The target was hydroxyacylglutathione hydrolase GloC from Bacteroidota.

Target sequence: MLKIKAFAFNPFQENTYVLHDETKECVIIDPGCFDTSEKLELTDFIAVNGLKPVKLLNTHCHIDHVLGNAYCKRNFGIELYAHKKDEPALRAVKAYASNYGFAGYEESEIDHYIDEGDVVQFGSTNLDVLFVPGHAPGHVAFYHADTKQLIGGDVLFRQSVGRTDLPGGDHNTLIKSIHEKLFTLNDDVEVFPGHGETTTIGYEKVYNPFCGLKR

Starting minibinder sequence: GKKEQIFNILIYRLGFRQALQPGSEEKVRKALKKLDLDDPDSIEKFAEEIKDLFPGVFTLAELRKIVRFVKKQ

Co-folded model of the target and the binder:
Amino acid sequence: MLKIKAFAFNPFQENTYVLHDETKECVIIDPGCFDTSEKLELTDFIAVNGLKPVKLLNTHCHIDHVLGNAYCKRNFGIELYAHKKDEPALRAVKAYASNYGFAGYEESEIDHYIDEGDVVQFGSTNLDVLFVPGHAPGHVAFYHADTKQLIGGDVLFRQSVGRTDLPGGDHNTLIKSIHEKLFTLNDDVEVFPGHGETTTIGYEKVYNPFCGLKR
Amino acid sequence: GKKEQIFNILIYRLGFRQALQPGSEEKVRKALKKLDLDDPDSIEKFAEEIKDLFPGVFTLAELRKIVRFVKKQ
């Protein structure tokens, strides 16, 4: 049975996820840990639970989701999987990290490209990769169909959507991604977002003022 | 400077919440102008002001953490 642990890290309160199953293998998604205490909090959770990290994943490569990439690659000996179209965003972080107070940001590189229709495998778990651009040009989501759980990044939030005014963003593309890739999933699918609380596809179809199917 | 870092973080957070409106930057800069980073009472007053300016976006705890983060860098 897939288990999901969330940590809210950095001043943006970015949700870092550790997904693990009965095999004790795990993947780390969007590590936002920057301060030493945040890095230790992540590392201690993995150690206390006897987990074995095998892959590092990014839904997209905005600064708050990648702060801990280099640490995770080095500390756990794992490689980064992300969409090719977000590689320029990842490379750009070094140039502006200090504007947000992230002095000492350590750059990371994508080791493996993933795209629509790929499967990310760990332990006994398969995650379907969905390409959902709009917030970022290389945005993906990771879907576990057996448990109806989606790691959605910054696409769909409870009663909101990801911003589209950053470089490479496009509002119409984001809404299309939500309608065609997310709202076509089962209403019971639970969405684990890049920020804030979880939601469901069914709830957002009714109540989301930005992309909902009703008023 | 440190106040500009705080400004950048707050504006980025407002963008996430779809709370960025015309005048938001000016309101944040006005509050920052009054902030004394060496005075705990000033920091608390700043946090209260930002929370009130943008209801539902920040908690006081989050705002205190943002100022603390920037001061420690």

All structures and outcomes here were computed, not measured, with each effect judged from a predicted interface.

The first variant changed the binder's lysine 30 to glutamate, in helix 2, where the lysine had no consistent contact with the target. When this edit was introduced, predicted binding was essentially unchanged, and the starting design remained the incumbent, the best design so far. Glu30 also stayed clear of the target, which probably explains why reversing the charge mattered so little.

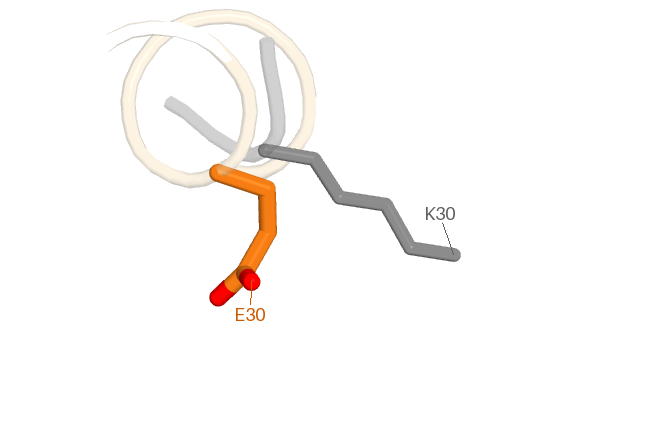
Lysine 30 to glutamate, with the old side chain gray and the new one orange; target residues, blue in close-ups, are too distant to appear. The close-ups each come from a single predicted structure, whose polar contacts are dashed; only those that persist from model to model count as bonds in the text.

Glutamine 18 to glycine removed a side chain from a binder loop. Gln18 had hydrogen-bonded to the backbone of the target's Val161 and Gly162 and rested against its Phe210. The prediction was that this was probably a neutral change, so it was not kept. Gly18 made no lasting contact, while the binder's Phe69 picked up the target's Asp35. The glutamine's bonds may have been worth little more than the bonds to water they replaced.

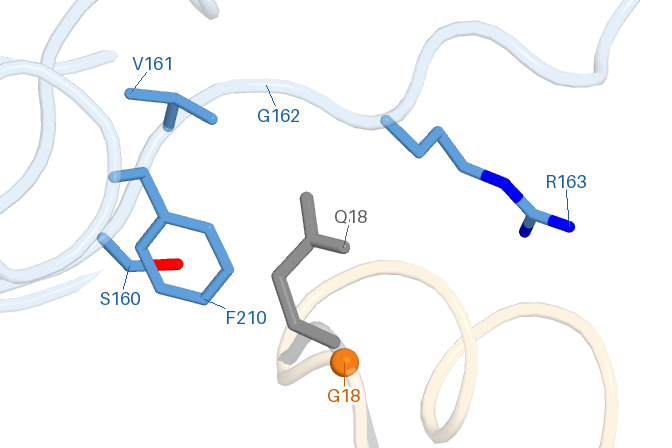
Glutamine 18 to glycine, beside the target's Val161, Gly162 and Phe210.

In helix 4, phenylalanine 69 to methionine replaced a ring that lay against the target's Pro11, Phe34, Gly101 and Phe102. Set against the incumbent, this variant was predicted to be a far weaker binder and was dropped. Met69 kept every partner except Phe34. Elsewhere, the binder's Gln73 gained a hydrogen bond to the target backbone at Gly101, and its Gln18 lost the one at Val161. A slim, flexible chain probably could not cover this patch as a flat ring did.

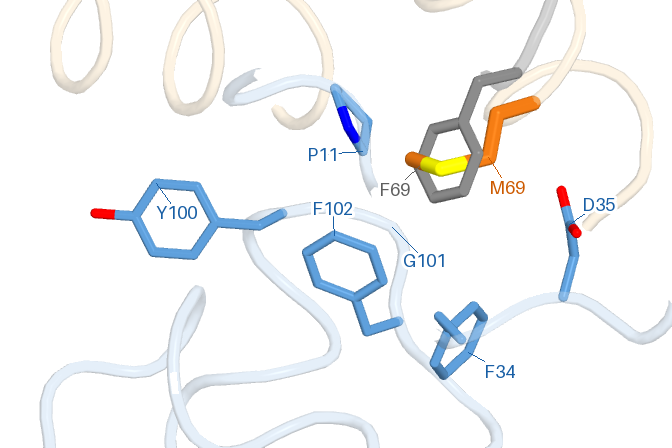
Phenylalanine 69 to methionine, with the target's Pro11, Phe34, Gly101 and Phe102.

Isoleucine 9 to tyrosine altered a helix 1 residue nestled among the target's Pro11, Phe12 and Tyr100. The variant behaved in the model as a severely compromised binder and was discarded. Tyr9 kept those neighbors, reached the target's Phe102 and hydrogen-bonded to the backbone of Tyr100. However, the binder's Tyr12 lost the target's Leu166, and the binder's Arg13 lost its hold on Pro11 and Phe12. The larger ring seems to have made its new contacts at the expense of the next turn of the helix.

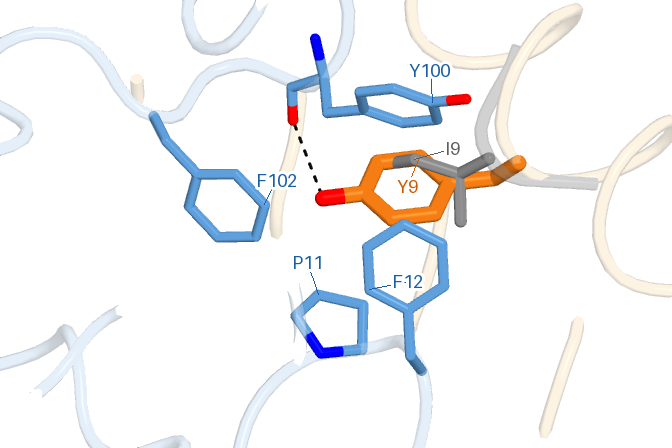
Isoleucine 9 to tyrosine, among the target's Pro11, Phe12, Tyr100 and Phe102.

Isoleucine 9 to arginine changed the same contact with the target's Pro11, Phe12 and Tyr100. With arginine in place, the target was predicted to be engaged far worse than by the incumbent, so isoleucine stayed. The model found no reliable binding arrangement, leaving no contacts to interpret. A long, charged side chain would plausibly be costly to bury among these rings.

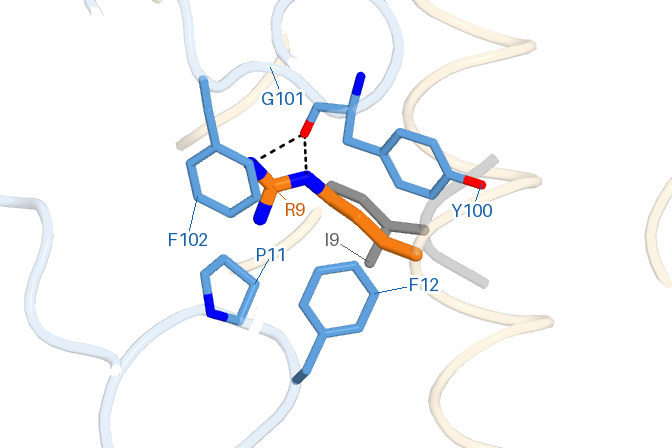
Isoleucine 9 to arginine, with the target's Pro11, Phe12 and Tyr100.

Tyrosine 12 to phenylalanine removed a hydroxyl from helix 1. The tyrosine had touched the target's Phe12, Tyr100 and Leu166, while its backbone hydrogen-bonded to the target's Arg163. Introducing the edit kept predicted affinity about level, and the incumbent stood. The new residue preserved all of those interactions, suggesting that the hydroxyl added little to the ring.

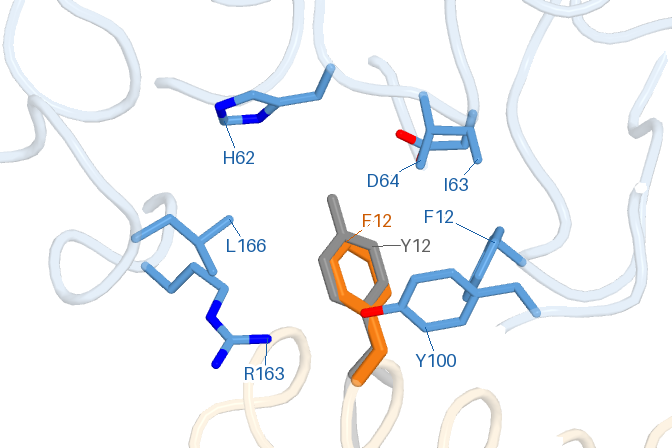
Tyrosine 12 to phenylalanine, surrounded by the target's Phe12, Tyr100, Arg163 and Leu166.

Leucine 14 to isoleucine reshaped a helix 1 side chain that had no regular partner on the target. When it was introduced, predicted binding improved greatly, and the variant became the incumbent. Ile14 had no such partner either, so the contacts did not explain the gain. Moving the branch closer to the backbone may have changed how the helix sat within the binder, but that is conjecture.

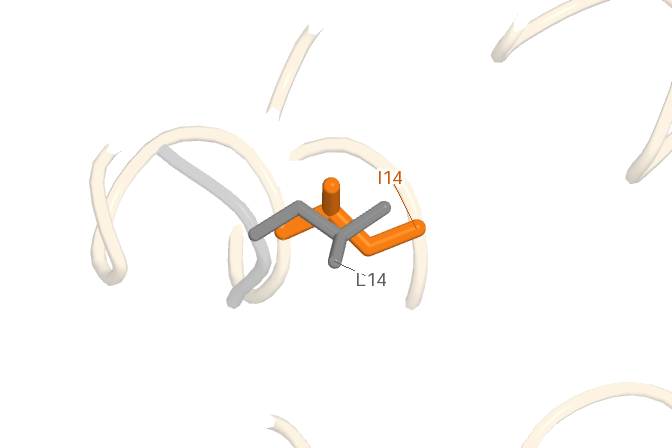
Leucine 14 to isoleucine, with no target residue near enough to draw.

Glutamine 5 to isoleucine came next, on the Ile14 background. In helix 1, Gln5 had hydrogen-bonded to the backbone of the target's Ser98 and leaned on its Tyr100 and Gly101. The model marked this as probably a neutral edit, and it was not adopted. Ile5 lost the hydrogen bond but still met Tyr100 and Gly101, so the bond appeared dispensable.

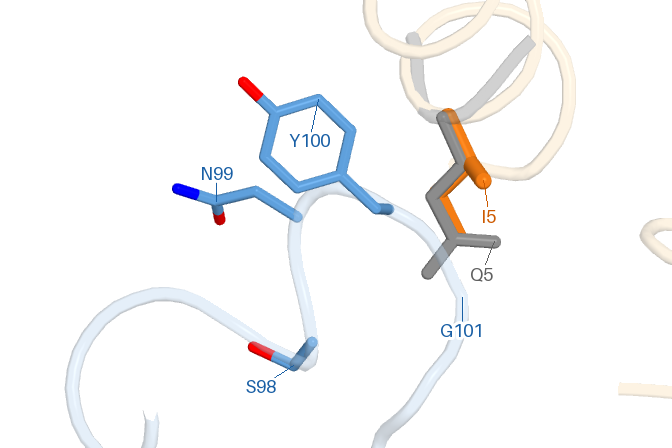
Glutamine 5 to isoleucine, next to the target's Ser98, Tyr100 and Gly101.

Phenylalanine 69 to tyrosine added a hydroxyl to a ring that now touched the target's Pro11, Phe34, Asp35, Gly101 and Phe102. Compared with the incumbent, the variant was a far weaker binder in the prediction and was set aside. Tyr69 retained only Pro11 and Phe102. A polar group at the tip may have fitted poorly and pushed the ring out of position.

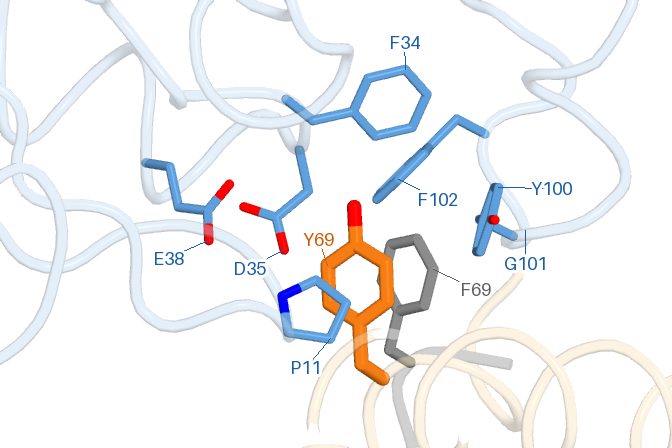
Phenylalanine 69 to tyrosine, with the target's Pro11, Phe34, Asp35, Glu38 and Phe102.

Phenylalanine 69 to tryptophan offered a larger ring to the same target patch of Pro11, Phe34, Asp35, Gly101 and Phe102. In the model, this variant behaved as the incumbent's equal and did not replace it. Trp69 covered the whole patch and hydrogen-bonded to Asp35, although the binder's Gln73 lost touch with Gly101. Coverage therefore seemed more important than simply being aromatic: phenylalanine and tryptophan reached Phe34, whereas methionine and tyrosine did not.

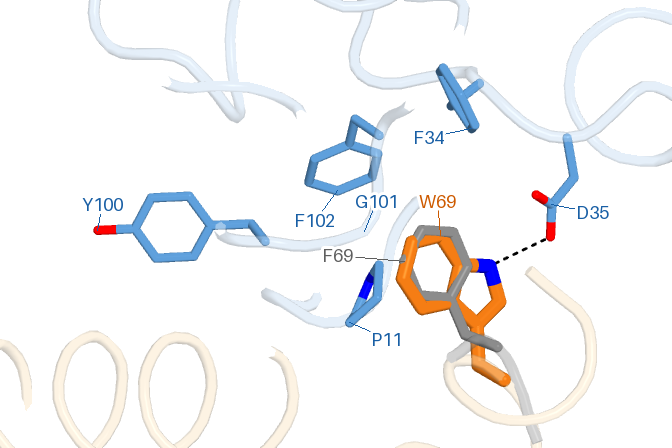
Phenylalanine 69 to tryptophan, with the target's Pro11, Phe34, Asp35, Gly101 and Phe102.

Lysine 72 to asparagine removed a charge from helix 4, at a position without a stable target contact. With asparagine in place, the target was engaged about as well as before in the model, and lysine was retained. Asn72 found no partner either, consistent with a peripheral role.

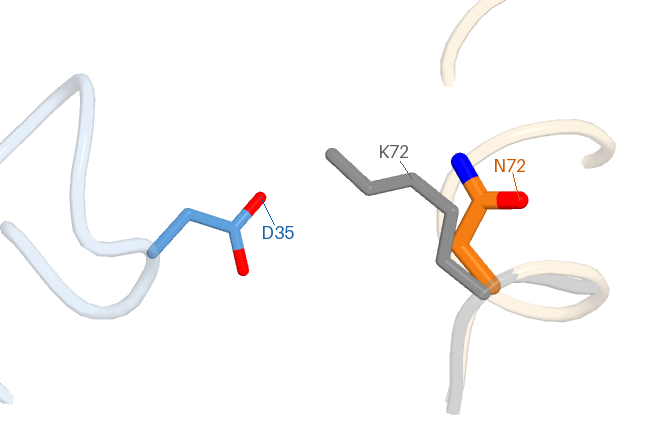
Lysine 72 to asparagine, near the target's Asp35.

Phenylalanine 16 to glutamine replaced a helix 1 ring that, in the incumbent, sat against the target's Phe157 and His195. Introducing it raised predicted affinity, and the variant, carrying both Ile14 and Gln16, became the incumbent. Gln16 hydrogen-bonded to the target's Asp64 and His195. An amide can both donate and accept hydrogen bonds, so it probably satisfied these polar groups in a way the ring could not.

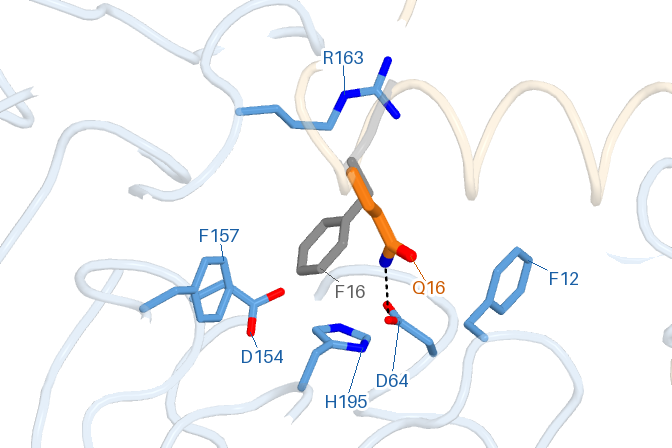
Phenylalanine 16 to glutamine, with the target's Asp64, Phe157 and His195.

Glutamate 62 to asparagine changed a helix 4 residue lying against the target's Gln13. When the edit was made, predicted binding weakened sharply, so glutamate stayed. Asn62 only grazed Gln13. The binder's Tyr12 gained a hydrogen bond to the target's Asp64, but the binder's Gln18 lost its bond to the Val161 backbone and its contact with Phe210. Shorter reach or lost charge may have shifted the binder, though this variant could not separate the two.

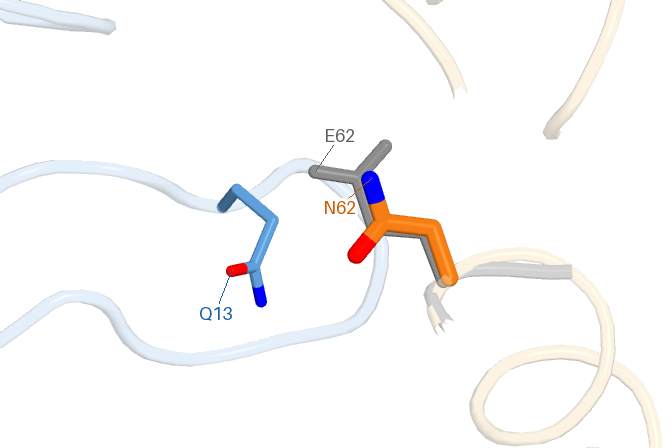
Glutamate 62 to asparagine, beside the target's Gln13.

Glutamine 5 to histidine revisited the residue that bonded to the target's Ser98 backbone and touched its Tyr100 and Gly101. Set against the incumbent, the variant was predicted to be an equivalent binder and was not carried forward. His5 kept those interactions and added contact with the target's Asn99. As with isoleucine, lying against Tyr100 and Gly101 appeared to be enough.

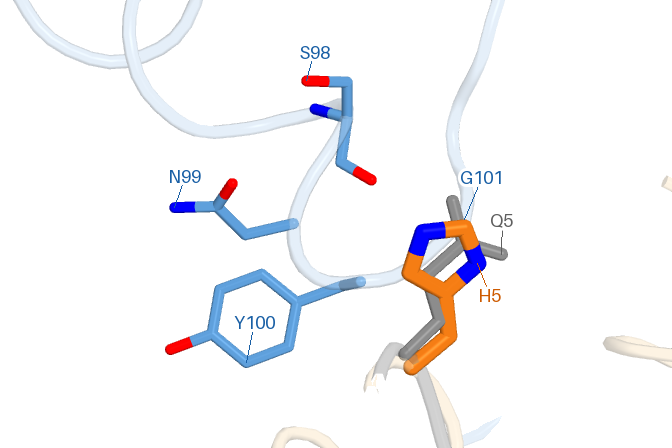
Glutamine 5 to histidine, alongside the target's Ser98, Asn99, Tyr100 and Gly101.

Lysine 72 to isoleucine put a nonpolar side chain where the incumbent's lysine just brushed the target's Asp35. The variant behaved much like the incumbent in predicted binding and was not kept. Ile72 made no persistent contact, again suggesting that this position contributed little.

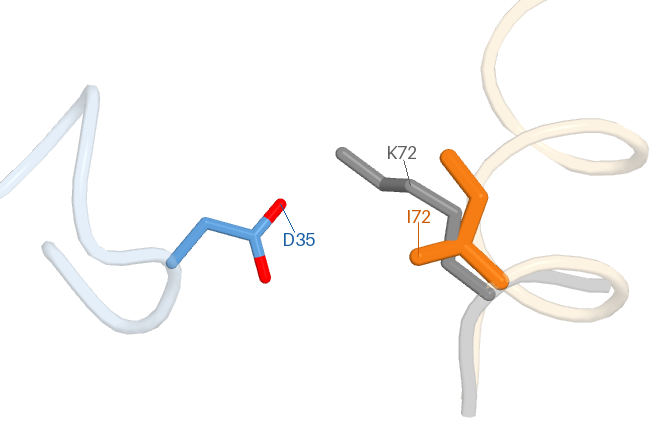
Lysine 72 to isoleucine, near the target's Asp35.

The best design overall combined leucine 14 to isoleucine with phenylalanine 16 to glutamine. It was predicted to bind far better than the starting design, and its interface was modelled with confidence.

Final sequence: GKKEQIFNILIYRIGQRQALQPGSEEKVRKALKKLDLDDPDSIEKFAEEIKDLFPGVFTLAELRKIVRFVKKQ

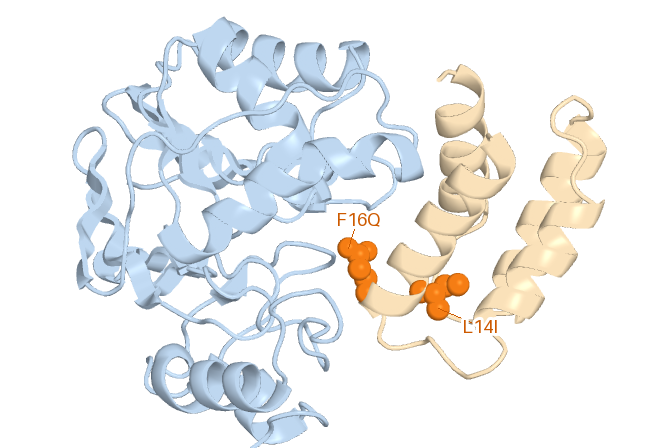
The final complex, with the target pale blue, the binder pale orange and the edited side chains, Ile14 and Gln16, as orange spheres.

Taken together, the predictions favored a binder that covered the target's Pro11, Phe12, Phe34, Tyr100 and Phe102 with well-fitted nonpolar side chains from helices 1 and 4. That meant compact isoleucine at binder position 9, tyrosine or phenylalanine at 12, and phenylalanine or tryptophan at 69. They also favored glutamine at 16 to pair with the target's Asp64 and His195, glutamate at 62 against its Gln13, and isoleucine at 14 for reasons the contacts left open. Binder positions 5, 18, 30 and 72 tolerated the edits tried, while the binder's Asn8, Arg13 and Gln73 made contacts whose worth went untested. The choices to avoid, by these predictions, were a bulky or charged residue at 9, methionine or tyrosine at 69, and the shorter, uncharged asparagine at 62.